The target is an archaeal HTH gntR-type domain-containing protein.

Target sequence: MILITVNHNSRDPPYKQIYDQIVYSISIGNLRKGDVIPPSRILAGTLDVNYHTVNKAYQQLRENGIISLSKRRRYVVTEGNRDTRSVDEFFLKEEEIIDDAIARGLRDQEIIEAVKKILTARSKKRYGD

Starting minibinder sequence: MKITEKKEKYNGDTYYILTFESDSPNLLEEVEKLVKKYKKKNKPSLIVIEYSDDGKKKVKVIL

The predicted pose of the binder on its target:
Amino acid sequence: MILITVNHNSRDPPYKQIYDQIVYSISIGNLRKGDVIPPSRILAGTLDVNYHTVNKAYQQLRENGIISLSKRRRYVVTEGNRDTRSVDEFFLKEEEIIDDAIARGLRDQEIIEAVKKILTARSKKRYGD
Amino acid sequence: MKITEKKEKYNGDTYYILTFESDSPNLLEEVEKLVKKYKKKNKPSLIVIEYSDDGKKKVKVIL
């Protein structure tokens, strides 16, 4: 069971909010590999947002290999083996987050501990409770 | 609690959208309990929270 909301007062555009919440739901195990997600038109009608907004989120999820379109024209959480890409390739898009943290005065160890804290919280939701 | 149902067809599949409305601060928890009992026989449910202009919550479930 996954939770999606759109906050129109957020600084993030609605498509990013939808994208991020789907990614979060996967990270905590509420969406699993092979799970079917609703068609973009059905979700847009339910959220009362423009179809293009949801479609943009879904296209970005597809481009990042997070969801795929099945033979039956259904969006599914991507199945398969662990990506063989290096850790460096994974973090190419995320370097800006680390650079911003350093520029804000976070020390290396503080950044490491923040990442550990996040991973622990996600793991607790997947396996604990 | 007010419950309404909408039926949508898309690509040969049928989707049921249930709308739950209540003044209860626990509406989401109440809906989650109902949906857990239902999910054994159905696909995973999507919960969407909408806020009305008057601040009341709606919970929508796609089945």

Every structure and binding outcome described here is computed, and none comes from measurement.

Following substitution of the binder's loop residues lysine 39 to aspartate and lysine 43 to arginine, the complex is predicted to be about equally stable. Neither lysine has a lasting contact, and their replacements only graze the target, Asp39 at Met1 and Arg43 at Asp35 and Val36. The starting design remains the incumbent.

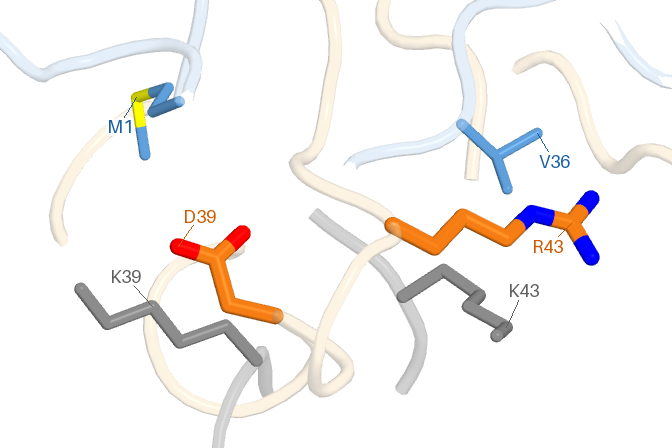
Lysine 43 to arginine and lysine 39 to aspartate near target Met1 and Val36, with old side chains gray, new ones orange and target residues blue. Throughout, dashed lines are the polar contacts of just the one model drawn; the text counts only contacts that most of the models share.

With glutamate 32 to methionine, leucine 46 to phenylalanine and isoleucine 47 to valine, the binder's predicted hold tightens. In its third strand, Phe46 trades target Leu43 for Ile37 while still touching Ile2, Ile4 and Pro38, and Val47 preserves the backbone pairing with target Ile2 and Ile4. Helical Met32 offers target Met1 a less polar neighbor, and binder Asn42 gains a backbone hydrogen bond with target Val36. Better nonpolar fit may underlie the gain, and all three substitutions enter the incumbent.

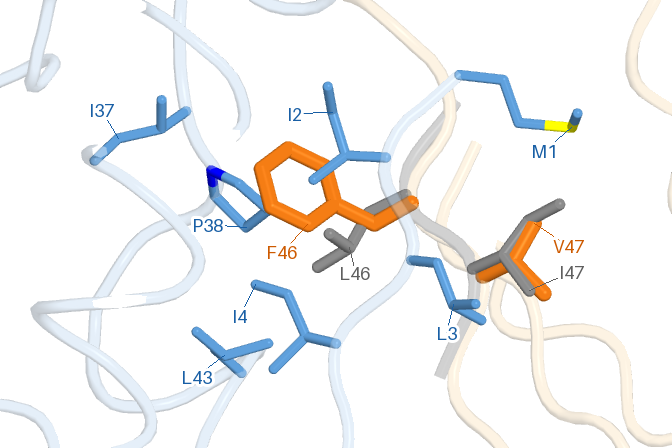
Leucine 46 to phenylalanine and isoleucine 47 to valine among target Met1 to Ile4, Ile37, Pro38 and Leu43.

Changing tyrosine 15 to phenylalanine, leucine 28 to asparagine, asparagine 42 to serine and isoleucine 49 to leucine renders the binder less potent in prediction. Phe15 still meets target Pro39 and Ile42, Ser42 keeps the backbone bond, and Leu49 adds target Leu3. Asn28 loses only a faint touch on Leu3, so the contacts hardly explain the decline.

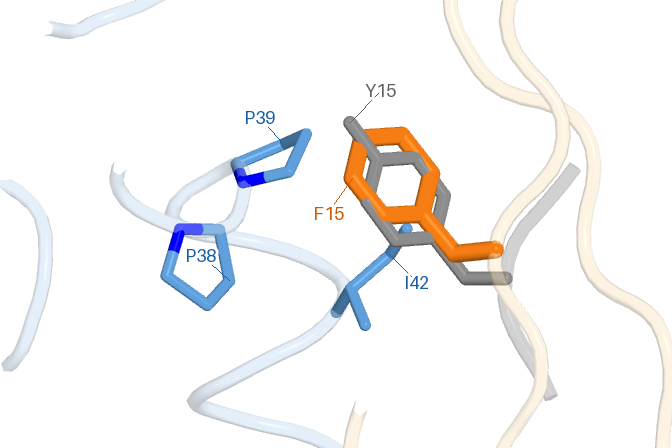
Tyrosine 15 to phenylalanine beside target Pro38, Pro39 and Ile42.

After phenylalanine 46 to leucine, valine 47 to isoleucine and glycine 55 to aspartate, the binder is expected to bind more loosely. Leu46 gives up target Ile4 and Ile37, Ile47 gives up Leu3 and its bond to Ile4, and binder residues 42 and 45 lose their backbone bonds. Since position 55 lies clear of the target, the two reversions are the likelier cause, and the incumbent keeps Phe46 and Val47.

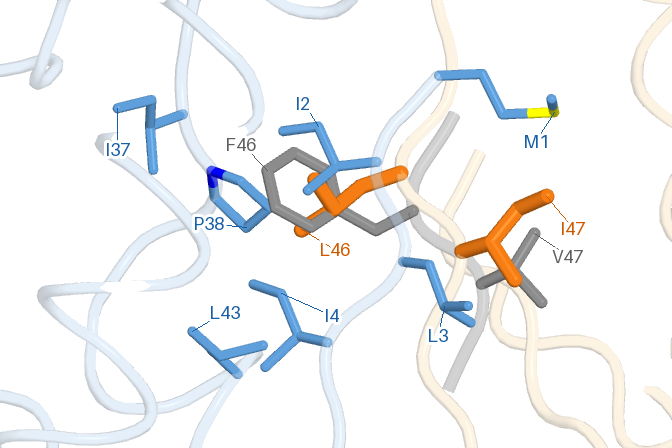
Phenylalanine 46 to leucine and valine 47 to isoleucine facing target Ile2, Leu3, Ile4, Ile37 and Pro38.

Following aspartate 13 to glutamate and asparagine 42 to threonine, the modelled complex is less stable. The longer acid in the binder's second strand retains the salt bridge to target Arg74, but Thr42 loses the bond with target Val36. Its branched side chain may disfavor the required loop shape.

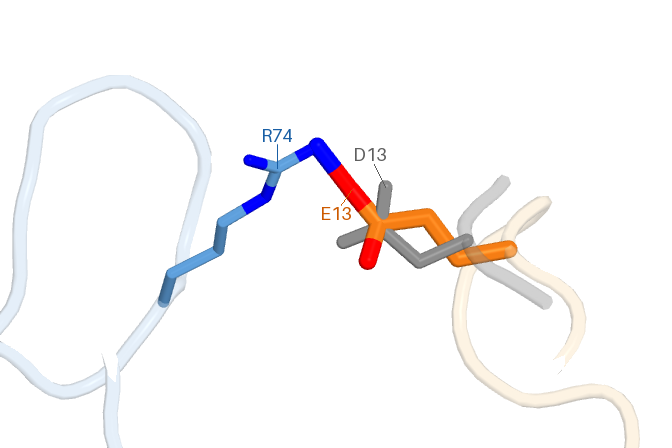
Aspartate 13 to glutamate beside target Arg74.

With serine 45 to alanine and glutamate 50 to phenylalanine, both in loops, the computed hold is essentially unchanged. Ala45 keeps the backbone bond to target Ile2, which needs no hydroxyl. Phe50 reaches target Thr46, Leu47 and Asp48, where glutamate had no lasting partner, yet the added contact brings no clear benefit and the incumbent stands.

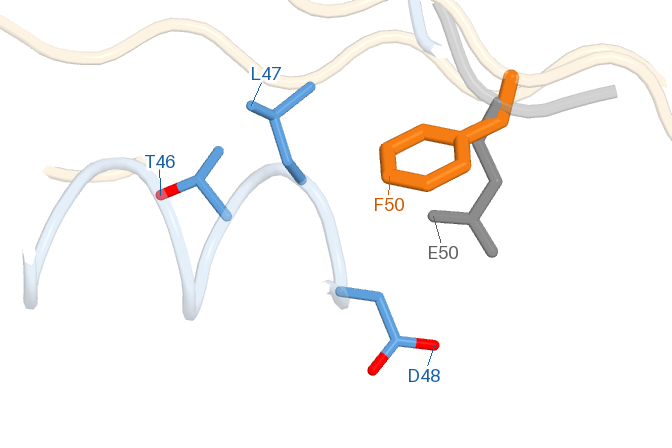
Glutamate 50 to phenylalanine near target Thr46, Leu47 and Asp48.

Changing tyrosine 10 to alanine and methionine 32 to lysine leaves predicted potency about where it was. Ala10, in the first strand, still touches target Pro39, and Lys32 lies against target Met1, presumably through its hydrocarbon stem. Both positions appear tolerant, although new contacts from binder Asn11 to target Arg73 and binder Ile17 to target Ile42 could mask a cost. Neither substitution is kept.

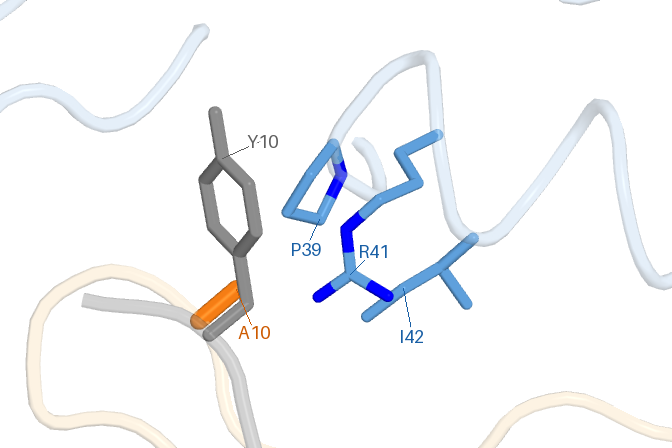
Tyrosine 10 to alanine near target Pro39, Arg41 and Ile42.

After glutamate 8 to valine, isoleucine 17 to phenylalanine and asparagine 42 to isoleucine, the binder is predicted to bind much more loosely. Phe17 makes fuller contact with target Ile42, but Val8 only skims that residue, which glutamate had rested against. In the binder's loop, branched Ile42 loses the bond to target Val36, as threonine did, and Pro44 leaves target Asp35. Either site could contribute.

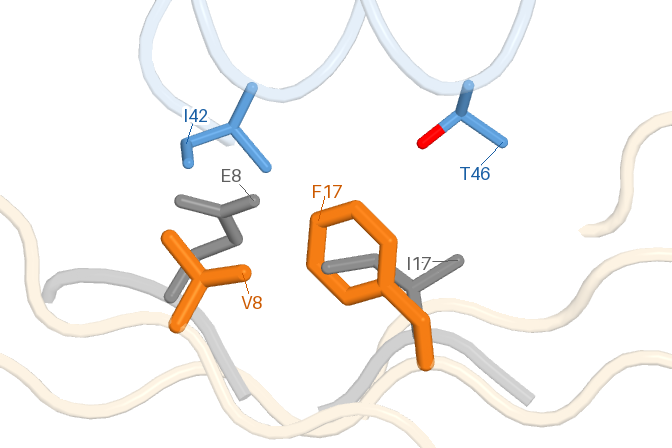
Isoleucine 17 to phenylalanine and glutamate 8 to valine near target Ile42 and Thr46.

Following glutamate 8 to threonine, leucine 28 to valine and valine 48 to tyrosine, the computed complex is far less stable. Thr8 retreats from target Ile42, and Val28 no longer reaches target Leu3. Tyr48, in the third strand, keeps target Leu47 but loses Thr46, suggesting that a large ring fits poorly against this helix.

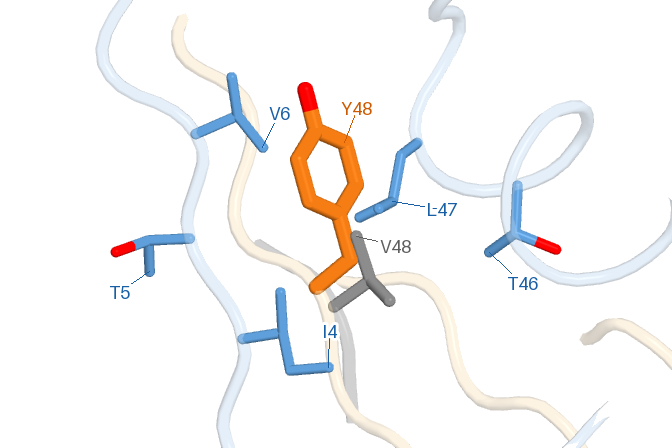
Valine 48 to tyrosine near target Ile4, Thr5, Val6, Thr46 and Leu47.

With aspartate 13 to tyrosine, lysine 36 to asparagine, phenylalanine 46 to proline and valine 48 to alanine, the modelled hold loosens. Tyr13 touches target Arg74 without a salt bridge, while Asn36 brushes target Met1 as lysine did. The binder shifts, and Pro46 and Ala48 leave their nonpolar patches for target Met1 and a different backbone pairing. The original side chains probably help set the strand's register.

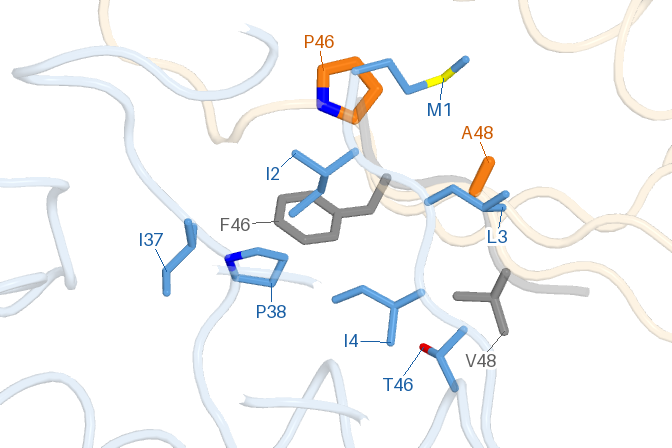
Phenylalanine 46 to proline and valine 48 to alanine near target Met1 to Ile4, Ile37, Pro38 and Thr46.

Changing lysine 39 to aspartate, asparagine 42 to aspartate, isoleucine 49 to proline and glutamate 50 to phenylalanine makes the binder more potent in prediction. Asp39 now hydrogen-bonds to the backbone of target Met1, and Asp42 preserves the bond with Val36. At the strand's end, Pro49 adds target Leu3 and a hydrogen bond to Thr5, while Phe50 meets Leu47. Asp39 and Phe50 each appeared in neutral variants, so the combination may matter. All four join the incumbent.

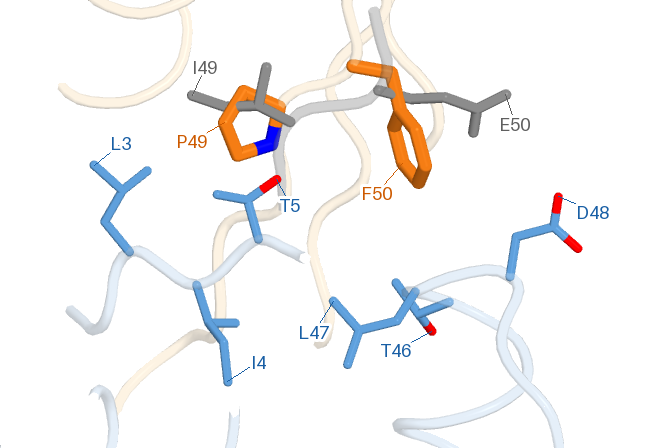
Isoleucine 49 to proline and glutamate 50 to phenylalanine near target Leu3, Thr5 and Leu47.

After tyrosine 10 to phenylalanine, aspartate 42 to phenylalanine and proline 44 to histidine, predicted binding is much looser. Phe10 loses target Arg41, Phe42 forfeits the backbone bond, and His44 merely grazes target Val36, whereas proline sat against Ile2 and Asp35. Given the earlier tolerance of alanine at position 10, the disturbed loop is the more plausible cause.

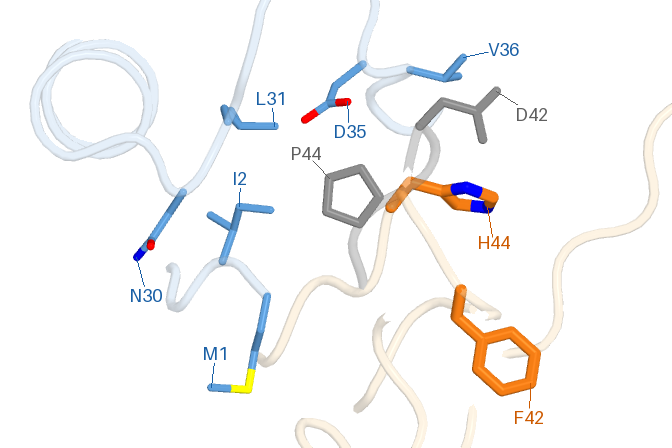
Proline 44 to histidine and aspartate 42 to phenylalanine near target Ile2, Asp35 and Val36.

Following serine 45 to alanine and lysine 56 to isoleucine, the complex is predicted to be more stable. Ala45 bonds to target Ile2 as serine did, and loop position 56 has no lasting target contact with either residue. Binder Tyr51 newly meets target Thr5, but the contacts offer little further explanation. Both substitutions are carried forward.

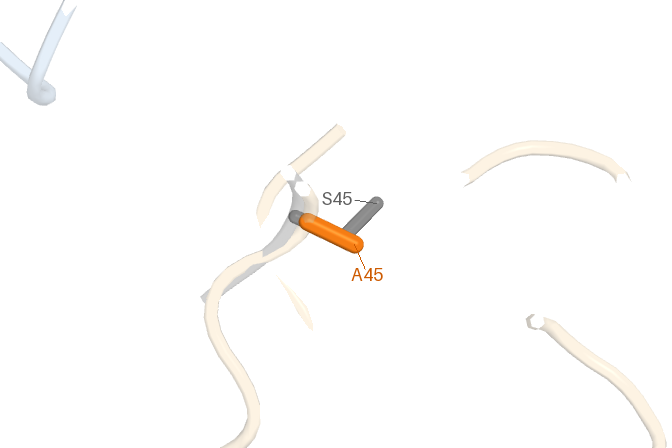
Serine 45 to alanine, with no target residue near enough to be drawn.

With glutamate 8 to alanine, isoleucine 17 to tryptophan, aspartate 39 to leucine and proline 49 to lysine, the computed hold loosens greatly. Ala8 only skims target Ile42, like the incumbent's glutamate, and Lys49 keeps target Thr5 and adds a backbone bond with Ile4. However, Trp17 loses target Ile42, Leu39 loses Met1, and binder Asp42 parts from target Val36. These scattered losses probably outweigh the additions.

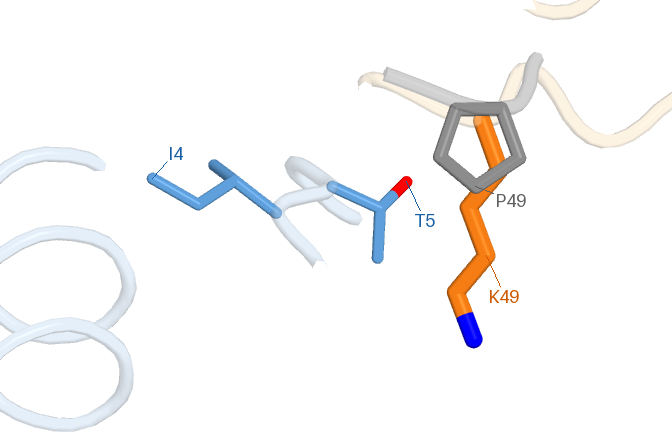
Proline 49 to lysine beside target Ile4 and Thr5.

Changing proline 44 to tryptophan and phenylalanine 50 to tryptophan lowers predicted potency. Trp44 spreads across target Asp35 to Pro38 and hydrogen-bonds to Val36, but leaves Ile2, and binder Asp42 loses its own bond to Val36. Trp50 trades target Leu47 for polar Asp48. The larger rings seem to displace contacts more useful than those they make.

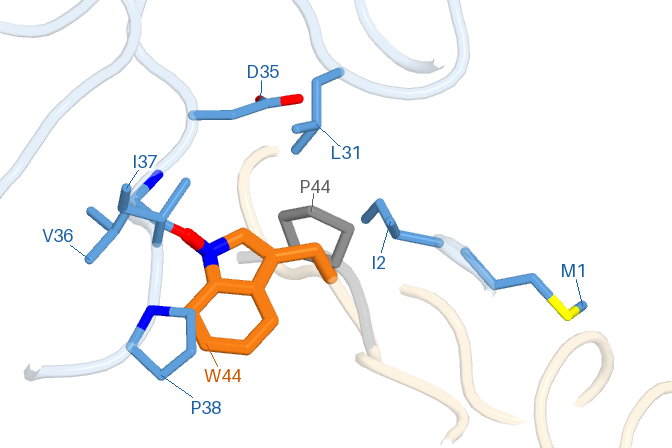
Proline 44 to tryptophan near target Ile2 and Asp35 to Pro38.

After proline 44 to leucine, phenylalanine 46 to isoleucine, tyrosine 51 to histidine and isoleucine 62 to leucine, the binder is expected to bind much as before. Leu44 keeps target Ile2 and exchanges Asp35 for Leu31 and Ile37, while Ile46 covers Ile2, Ile4, Pro38 and Leu43. His51 still meets target Thr5, and Leu62, in the fourth strand, retains isoleucine's partners. These sites apparently accept other side chains that preserve the packing, and the incumbent stays.

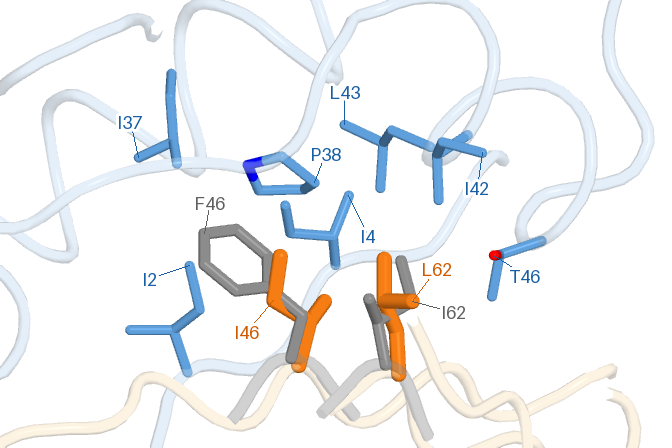
Phenylalanine 46 to isoleucine and isoleucine 62 to leucine among target Ile2, Ile4, Pro38, Ile42, Leu43 and Thr46.

The best design overall is the variant that introduced Ala45 and Ile56, which also carries Met32, Asp39, Asp42, Phe46, Val47, Pro49 and Phe50. Its interface is modelled with confidence, and it is predicted to bind far better than the starting design.

Final sequence: MKITEKKEKYNGDTYYILTFESDSPNLLEEVMKLVKKYDKKDKPAFVVPFYSDDGIKKVKVIL

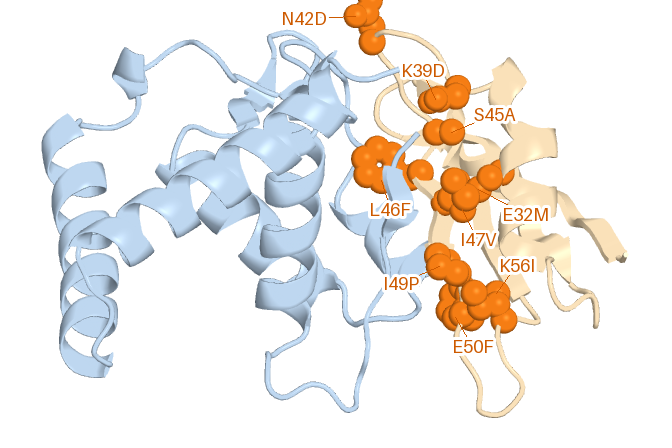
The final complex, with the target pale blue, the binder pale orange and side chains that differ from the start as orange spheres.

Against this target, the predictions favor a binder whose residues 45 to 49 run along target Ile2 to Thr5, joined by backbone hydrogen bonds and flanked by nonpolar packing. Binder position 46 suits phenylalanine, or isoleucine in the combination tried, against target Ile2 and Pro38. Valine serves at 47 and 48, and isoleucine or leucine at 62 covers target Pro38, Ile42, Leu43 and Thr46. Around this core, the favored design sets Tyr15 and Ile17 against target Ile42, Asp13 against Arg74, Asp39 against Met1, Pro49 against Thr5 and Phe50 against Leu47.

The loop before the strand does best with asparagine or aspartate at 42 and proline or leucine at 44, and every variant that loses the backbone bond to target Val36 is predicted to bind more weakly. The predictions disfavor branched or bulky residues at 42, aromatic rings at 17, 44 and 48, proline at 46 and replacement of Glu8. Because these substitutions always came with others, each caution is an inference from grouped changes.